User: How does this starting minibinder sit on its target, a GCN5-related N-acetyltransferase from Betaproteobacteria?

Target: MILIKSWQDAQREAYPIRKLVFIEEQGVPEEMELDVFDPLAQHALAYLDSQCIGTARLLAPSRTTGRIGRMAVLPQYRKQGHGGRLLRALLEQGQSKGITQFELHAQLSAIPFYEQLGFIAQGATYDEAGIAHRDMILSI

Binder: QASAYYEGLEEAALSMDEKEFRRYIQEQVQKLAQYMLERLANASEEDEEEVFAEFERIAEKFRKRRRRAMELFRRRQ

Here is the predicted structure of the unmutated complex.
Amino acid sequence: MILIKSWQDAQREAYPIRKLVFIEEQGVPEEMELDVFDPLAQHALAYLDSQCIGTARLLAPSRTTGRIGRMAVLPQYRKQGHGGRLLRALLEQGQSKGITQFELHAQLSAIPFYEQLGFIAQGATYDEAGIAHRDMILSI
Amino acid sequence: QASAYYEGLEEAALSMDEKEFRRYIQEQVQKLAQYMLERLANASEEDEEEVFAEFERIAEKFRKRRRRAMELFRRRQ
Repeated sequence: MILIKSWQDAQREAYPIRKLVFIEEQGVPEEMELDVFDPLAQHALAYLDSQCIGTARLLAPSRTTGRIGRMAVLPQYRKQGHGGRLLRALLEQGQSKGITQFELHAQLSAIPFYEQLGFIAQGATYDEAGIAHRDMILSI
Repeated sequence: QASAYYEGLEEAALSMDEKEFRRYIQEQVQKLAQYMLERLANASEEDEEEVFAEFERIAEKFRKRRRRAMELFRRRQ
């Protein structure tokens, strides 16, 4: 089950997952992971048996542009389709609000995952938080 | 105006205990987010991307000042 919530309603469940995945596992500094945009974003939460097991967020810099980020699934639930369900839910939410272009910064290892959902990698590889990335865009 | 939300972070790190300091940071995040929401509500469709680009610059300044404040807090212990 996927629910989409404001940061006010989502943070109690989303923050622990993001802390475990990004801060504790990947070593991202807290001030880089937790930014000021969370209150402006919509947050998808994935549930299994009433437990929140994953999250992602959607920012809308304009009425037609969406930015996907903060995709995190607890280690024991990975590679079971939850990431795809989170992403599809955010794409559907954005489309219903008029978004026609989605963008994200993909870690290189995740590019095939986003390609299956129609994202196209663009531009050069660059470093972000010590990990190689590329921009990816989905136009609709 | 946006500088008001990060100019006090270092002083807070030097004067507050851990619970107070973390609450203070959370409050500044909420206030800055509210400022951004008000700015977007008043922006025309043509200006939204430019306004959001300004927010990204402000957020970067906030992040850098927060990092410095966290370092000061850790050294104070």

Advisor: Its second helix lies against target Val36, Pro39 and Leu40. Its third covers target Phe37 and the stretch from Leu59 to Arg63, with salt bridges around the edges. All structures and binding outcomes here are computed estimates, and none has been measured. Each mutant is compared with the template, the best binder so far.

User: Binder Met36 touches target Val36 and Leu40, Glu48 meets target Ser62 and Arg63, Arg67 pairs with target Glu31, and Met70 has no steady partner. What does M36R/E48I/R67Q/M70R do?

Advisor: It is predicted to impair binding severely. No reliable placement emerges. Putting a charge against a hydrophobic patch may be costly, though any of the four substitutions could contribute.

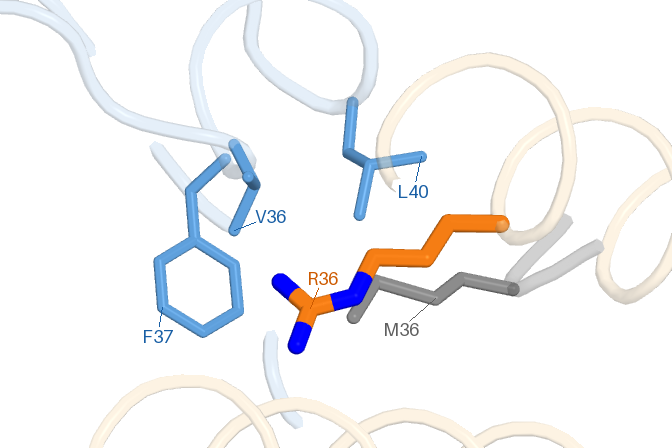
M36R is shown near target Val36, Phe37 and Leu40, with the old side chain gray, the new one orange and target residues blue. Each close-up shows one of several predicted models, with close polar atoms joined by dashes; a bond that most other predictions lack is treated as absent in the text.

User: What about R22F/A33S? Binder Arg22 forms a salt bridge with target Glu30, and Ala33 rests on target Pro39.

Advisor: This mutant is less likely to bind, by the model. Ser33 keeps the proline contact and hydrogen-bonds to the backbone of target Val36, but Phe22 finds no lasting partner. The lost salt bridge may outweigh the new bond in this setting.

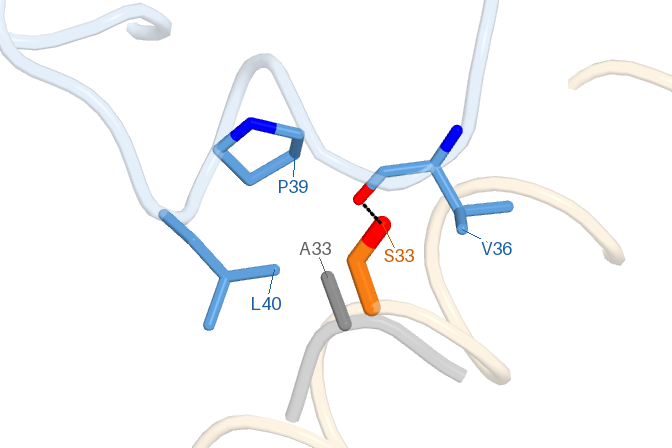
A33S is shown with target Val36, Pro39 and Leu40.

User: And A33L/L37F, where the binder meets target Pro39 and Leu40, respectively?

Advisor: The modelled interaction gets much weaker, and the binder's position becomes uncertain. Two larger side chains on neighboring turns may hold the helix off the target.

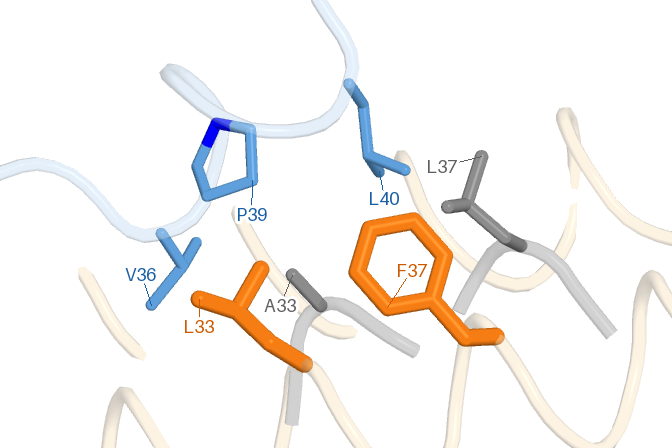
A33L/L37F is shown with target Val36, Pro39 and Leu40.

User: R22N/V29A/F52L changes the binder's partner for target Glu30, a valine on target Val36, and a ring against target Phe37, Leu59 and Pro61. How does it fare?

Advisor: It is expected to be a far weaker binder. With no dependable pose to inspect, I can only suggest that shrinking two hydrophobic contacts while dropping a salt bridge removes too much.

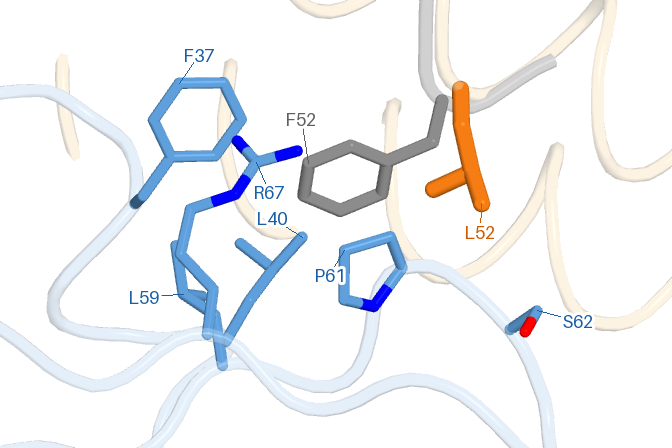
F52L, laid onto the template's pose, is shown with target Phe37, Leu59 and Pro61.

User: Consider A33L/E45Q/E48V/R67Q. Binder Ala33 touches target Pro39, both glutamates contact target Arg63, and Arg67 pairs with target Glu31.

Advisor: The set is predicted to be very harmful, leaving no trustworthy docking. Two salt bridges lose their binder charges, and leucine may crowd position 33, but these effects cannot be separated.

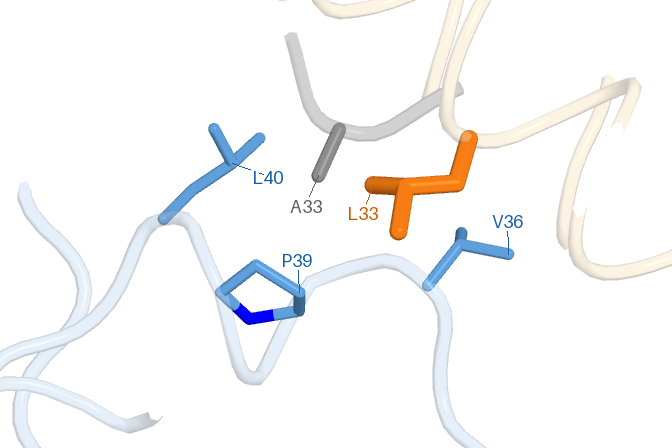
A33L is shown with target Val36, Pro39 and Leu40.

User: In Q30A/R63K/R68E, only binder Arg63 starts with steady contacts, to target Glu31 and Met32. What happens?

Advisor: The modelled interaction gets weaker. Lys63 touches only target Met32, and the other two positions still make no regular contact. Losing Glu31 may matter, as may the reduced positive charge near an acidic stretch of the target.

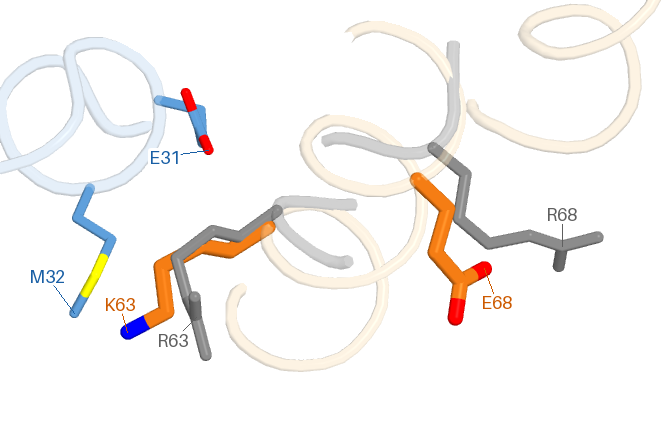
R63K/R68E is shown with target Glu31 and Met32.

User: Binder Glu48 lies against target Ser62 and Arg63, bonding to the latter's backbone, while Phe55 sits on target Phe37. What of E48Q/F55R?

Advisor: Binding is much less likely, by the model. Gln48 hydrogen-bonds to target Arg63, but Arg55 only grazes the area around target Phe37. Binder Leu32 and Glu45 also lose their partners. A charged side chain probably suits this hydrophobic surface poorly.

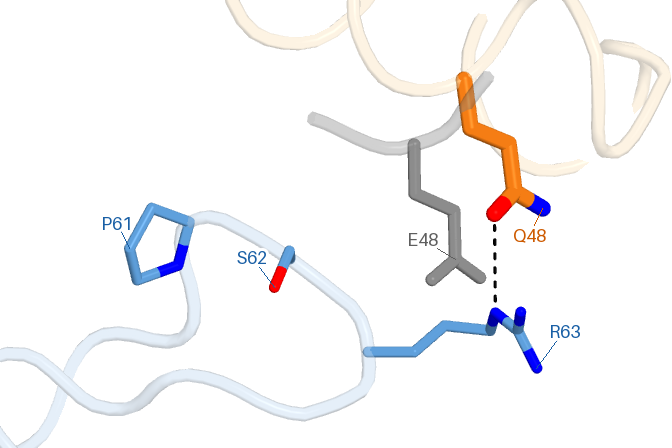
E48Q is shown with target Pro61, Ser62 and Arg63.

User: How about L37M/E48Y? Binder Leu37 touches target Leu40, and Glu48 has those same contacts with target Ser62 and Arg63.

Advisor: The pair is predicted to improve binding and becomes the template. Tyr48 lies along target Pro61, Ser62 and Arg63 and hydrogen-bonds to the backbone of Ala60. Met37 reaches both target Pro39 and Leu40. A ring spanning the loop and a flexible methionine could each improve the fit.

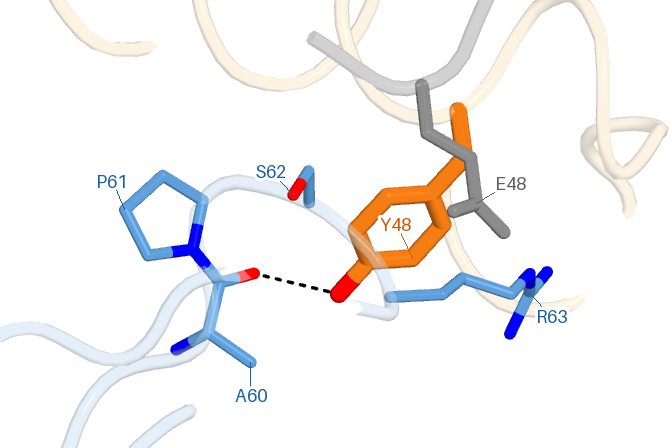
E48Y is shown with target Ala60, Pro61, Ser62 and Arg63.

User: On this template, Arg22 only brushes target Glu30, Lys31 has no steady partner, and Glu49 touches target Ser62. What does R22F/K31D/E49A do?

Advisor: It is predicted to be harmless but no help, so the template stays. Ala49 still touches target Ser62, Phe22 and Asp31 make no stable contact, and binder Glu45 stops packing against target Arg63. The replaced side chains apparently contribute little here.

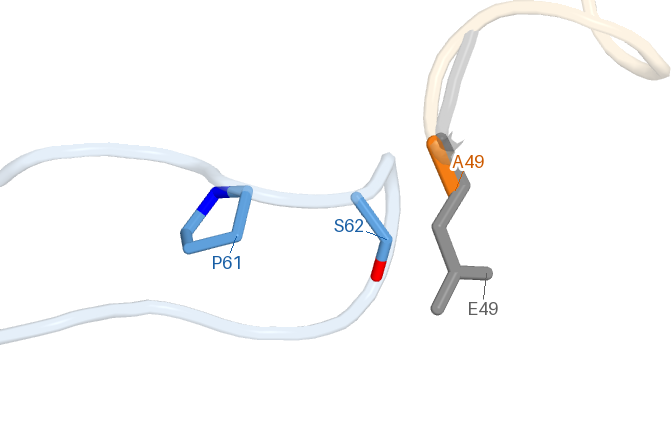
E49A is shown with target Pro61 and Ser62.

User: What about Y48D/F55I/R66V? Binder Tyr48 spans the target's Ala60 to Arg63 loop, Phe55 now skims target Phe37, and Arg66 touches target Glu31 and bonds to the backbone of Leu34.

Advisor: Expect a much weaker binder. Asp48 forms a salt bridge with target Arg63 and Ile55 contacts target Phe37, but Val66 hardly reaches the target. The gains seem too small to replace the ring's coverage and two backbone hydrogen bonds.

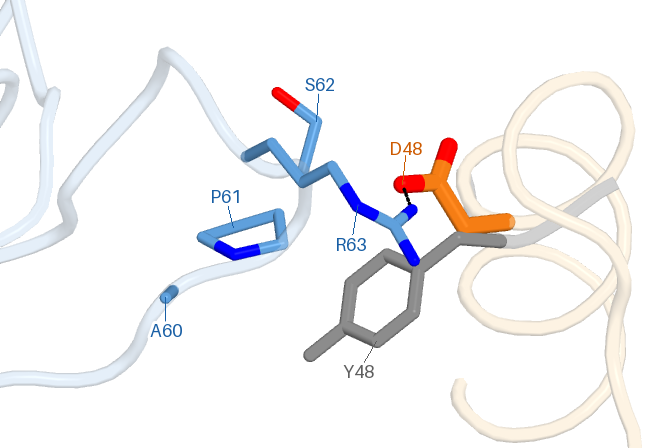
Y48D is shown with target Ala60, Pro61, Ser62 and Arg63.

User: And R22F/Y35K, with binder Arg22 only just reaching target Glu30 and Tyr35 lacking a regular partner?

Advisor: The modelled interaction is about unchanged, and neither substitution is kept. Phe22 now settles on target Glu30 and Leu34, while Lys35 stays unengaged. Binder Tyr48 loses its hydrogen bond and part of its loop contact, so gains at one end may cancel losses at the other.

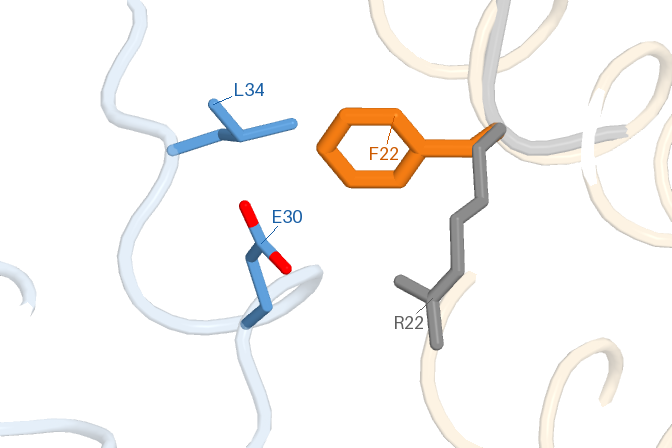
R22F is shown with target Glu30 and Leu34, the old binder laid onto the new pose.

User: Take A33S/F55L/R67H. Binder Ala33 rests on target Pro39, Phe55 skims target Phe37, and Arg67 forms a salt bridge with target Glu31.

Advisor: This mutant is more likely to bind, by the model, and takes over as template. Ser33 adds a hydrogen bond to the backbone of target Val36, His67 hydrogen-bonds to target Glu31, and Leu55 touches target Phe37 lightly. Serine may supply a bond without crowding, though it also appears in an earlier mutant that fares worse, so the credit is uncertain.

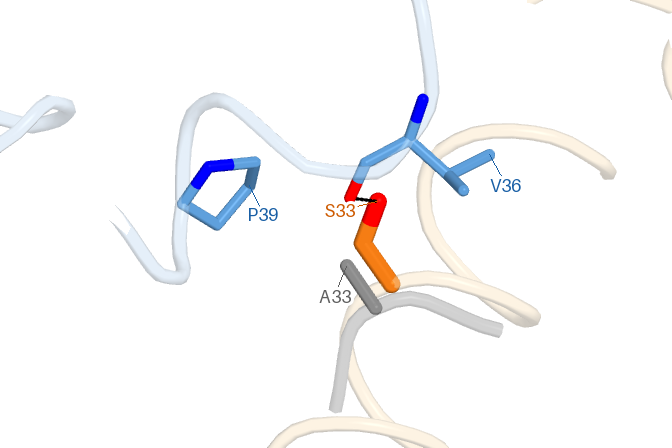
A33S is shown with target Val36 and Pro39.

User: What does Q1M/D17T/R22F/R39L do? Of these binder residues, only Arg22 has a steady contact, a salt bridge to target Glu30 in this template.

Advisor: It is expected to be a stronger binder, and all four substitutions carry forward. Phe22 lies against target Glu30 and Leu34, while the other three stay off the interface. Binder Val29 and Ser33 pack against target Val36 and Leu55 against target Phe37, though His67 loses its hydrogen bond. Earlier R22F mutants show no gain, so any benefit from the ring probably depends on its surroundings.

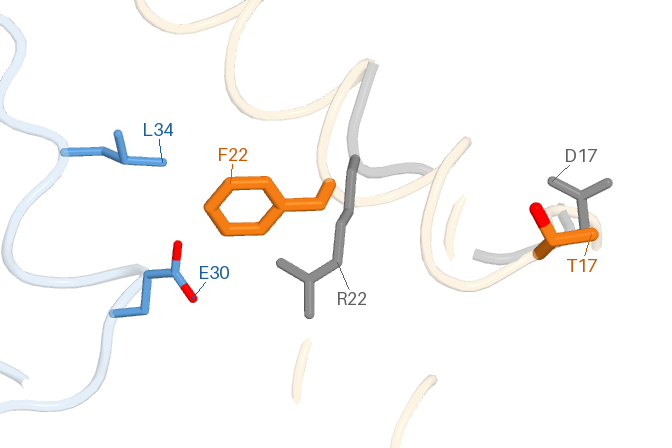
R22F/D17T is shown with target Glu30 and Leu34.

User: Binder Val29 touches target Leu34 and Val36, Phe52 covers target Phe37, Ala60 and Pro61, and Leu55 meets target Phe37. How does V29R/F52L/L55I fare?

Advisor: It is predicted to impair binding. Arg29 keeps both partners and adds target Asp35, but Leu52 touches only target Pro61 and Ser62, and Ile55 makes only glancing contact. Binder Met36 also loses target Phe37, and Tyr48 its hydrogen bond. Uncovering Phe37 is a plausible cause.

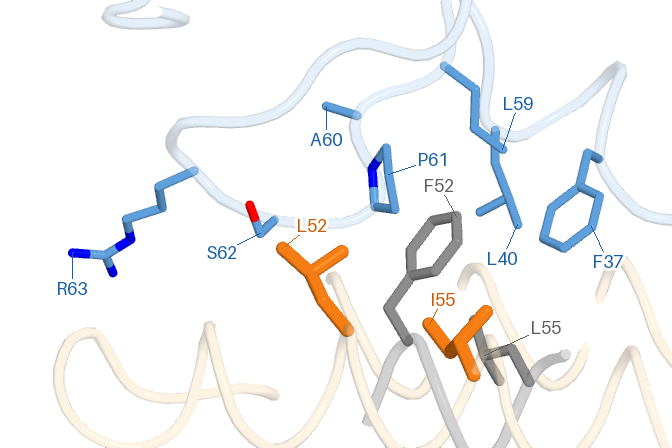
F52L/L55I is shown with target Phe37, Ala60, Pro61 and Ser62.

User: What of F22M/M70Y? Binder Phe22 sits on target Glu30 and Leu34, and Met70 now touches target Glu31.

Advisor: The modelled interaction gets weaker. Met22 holds no steady contact, and although Tyr70 still touches target Glu31, binder Arg74 loses its salt bridge to that residue. Either loss could be responsible.

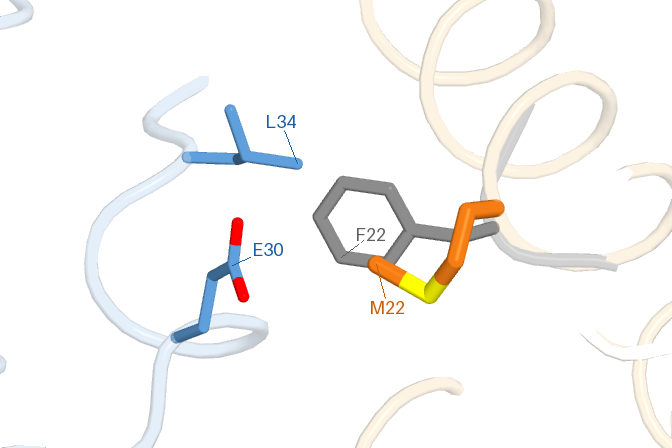
F22M is shown with target Glu30 and Leu34.

User: Consider M36F/Y48F/E49M/R66Y. Binder Met36 touches target Val36 and Phe37, Tyr48 bonds to the backbone of target Ala60, Glu49 meets target Ser62, and Arg66 bonds to the backbone of target Glu31 and Leu34.

Advisor: These substitutions are predicted to be very harmful. Packing largely survives, and Phe36 even adds target Leu40. However, Phe48 lacks tyrosine's hydroxyl and Tyr66 makes neither of arginine's hydrogen bonds, which suggests that packing cannot replace those backbone anchors.

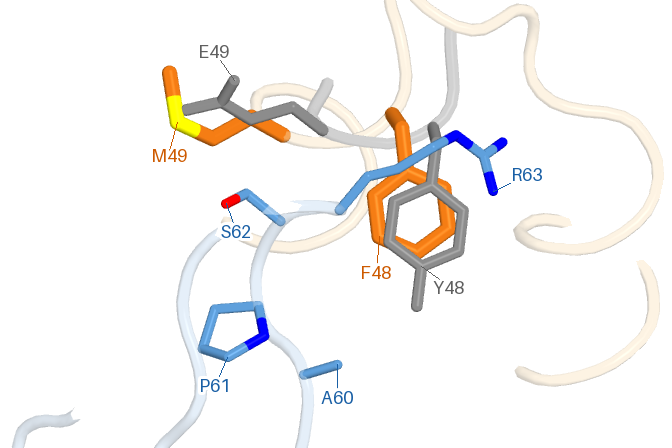
Y48F/E49M is shown with target Ala60, Pro61, Ser62 and Arg63.

User: And V29M/Y48R/E49D/A59P? Binder Val29 touches target Leu34 and Val36, Tyr48 and Glu49 face the loop around target Ser62, and Ala59 meets target Phe37.

Advisor: The mutant is far less likely to bind, by the model, and has no convincing pose. Proline could disrupt the third helix, and Arg48 would bring a positive charge close to target Arg63.

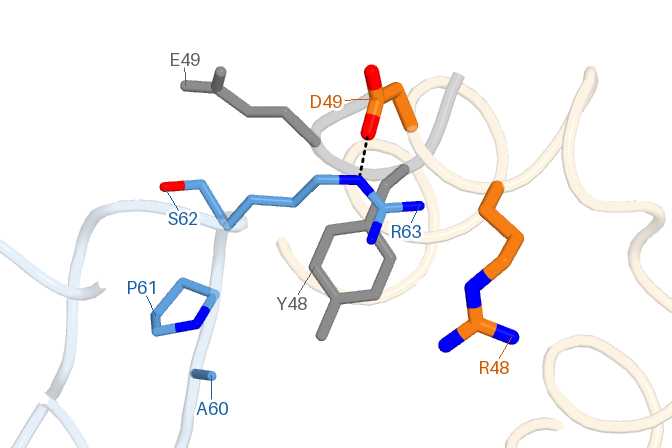
Y48R/E49D is shown with target Ala60, Pro61, Ser62 and Arg63.

User: Which design comes out best, and what does this target want?

Advisor: The best carries Q1M/D17T/R22F/A33S/L37M/R39L/E48Y/F55L/R67H. It has a confidently modelled interface and is expected to be a much stronger binder than the start.

Final binder: MASAYYEGLEEAALSMTEKEFFRYIQEQVQKLSQYMMELLANASEEDYEEVFAELERIAEKFRKRRHRAMELFRRRQ

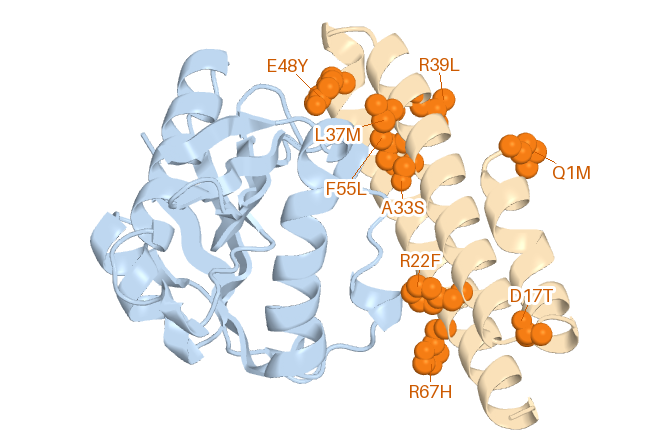
The final complex shows the target in pale blue and the binder in pale orange, with side chains that differ from the start as orange spheres.

The predictions favor a hydrophobic center. Binder Val29, Leu32, Met36 and Phe62 surround target Val36, while Met36, Phe52, Leu55 and Ala59 cover target Phe37. Flexible Met37 fits against target Pro39 and Leu40, and Phe22 can cover target Leu34.

Around that center, they favor hydrogen bonds to the target's backbone: a small serine at binder position 33 for Val36, tyrosine at 48 for Ala60, and arginine at 66 for Glu31 and Leu34. Binder Glu56 and Arg74 add salt bridges to target Arg67 and Glu31, respectively.

Because substitutions always come in groups, single positions are hard to judge. Still, the predictions argue against arginine at binder position 36 or 55, bulk at 33, a smaller side chain at 52, proline at 59, and giving up the hydrogen bonds of Tyr48 and Arg66.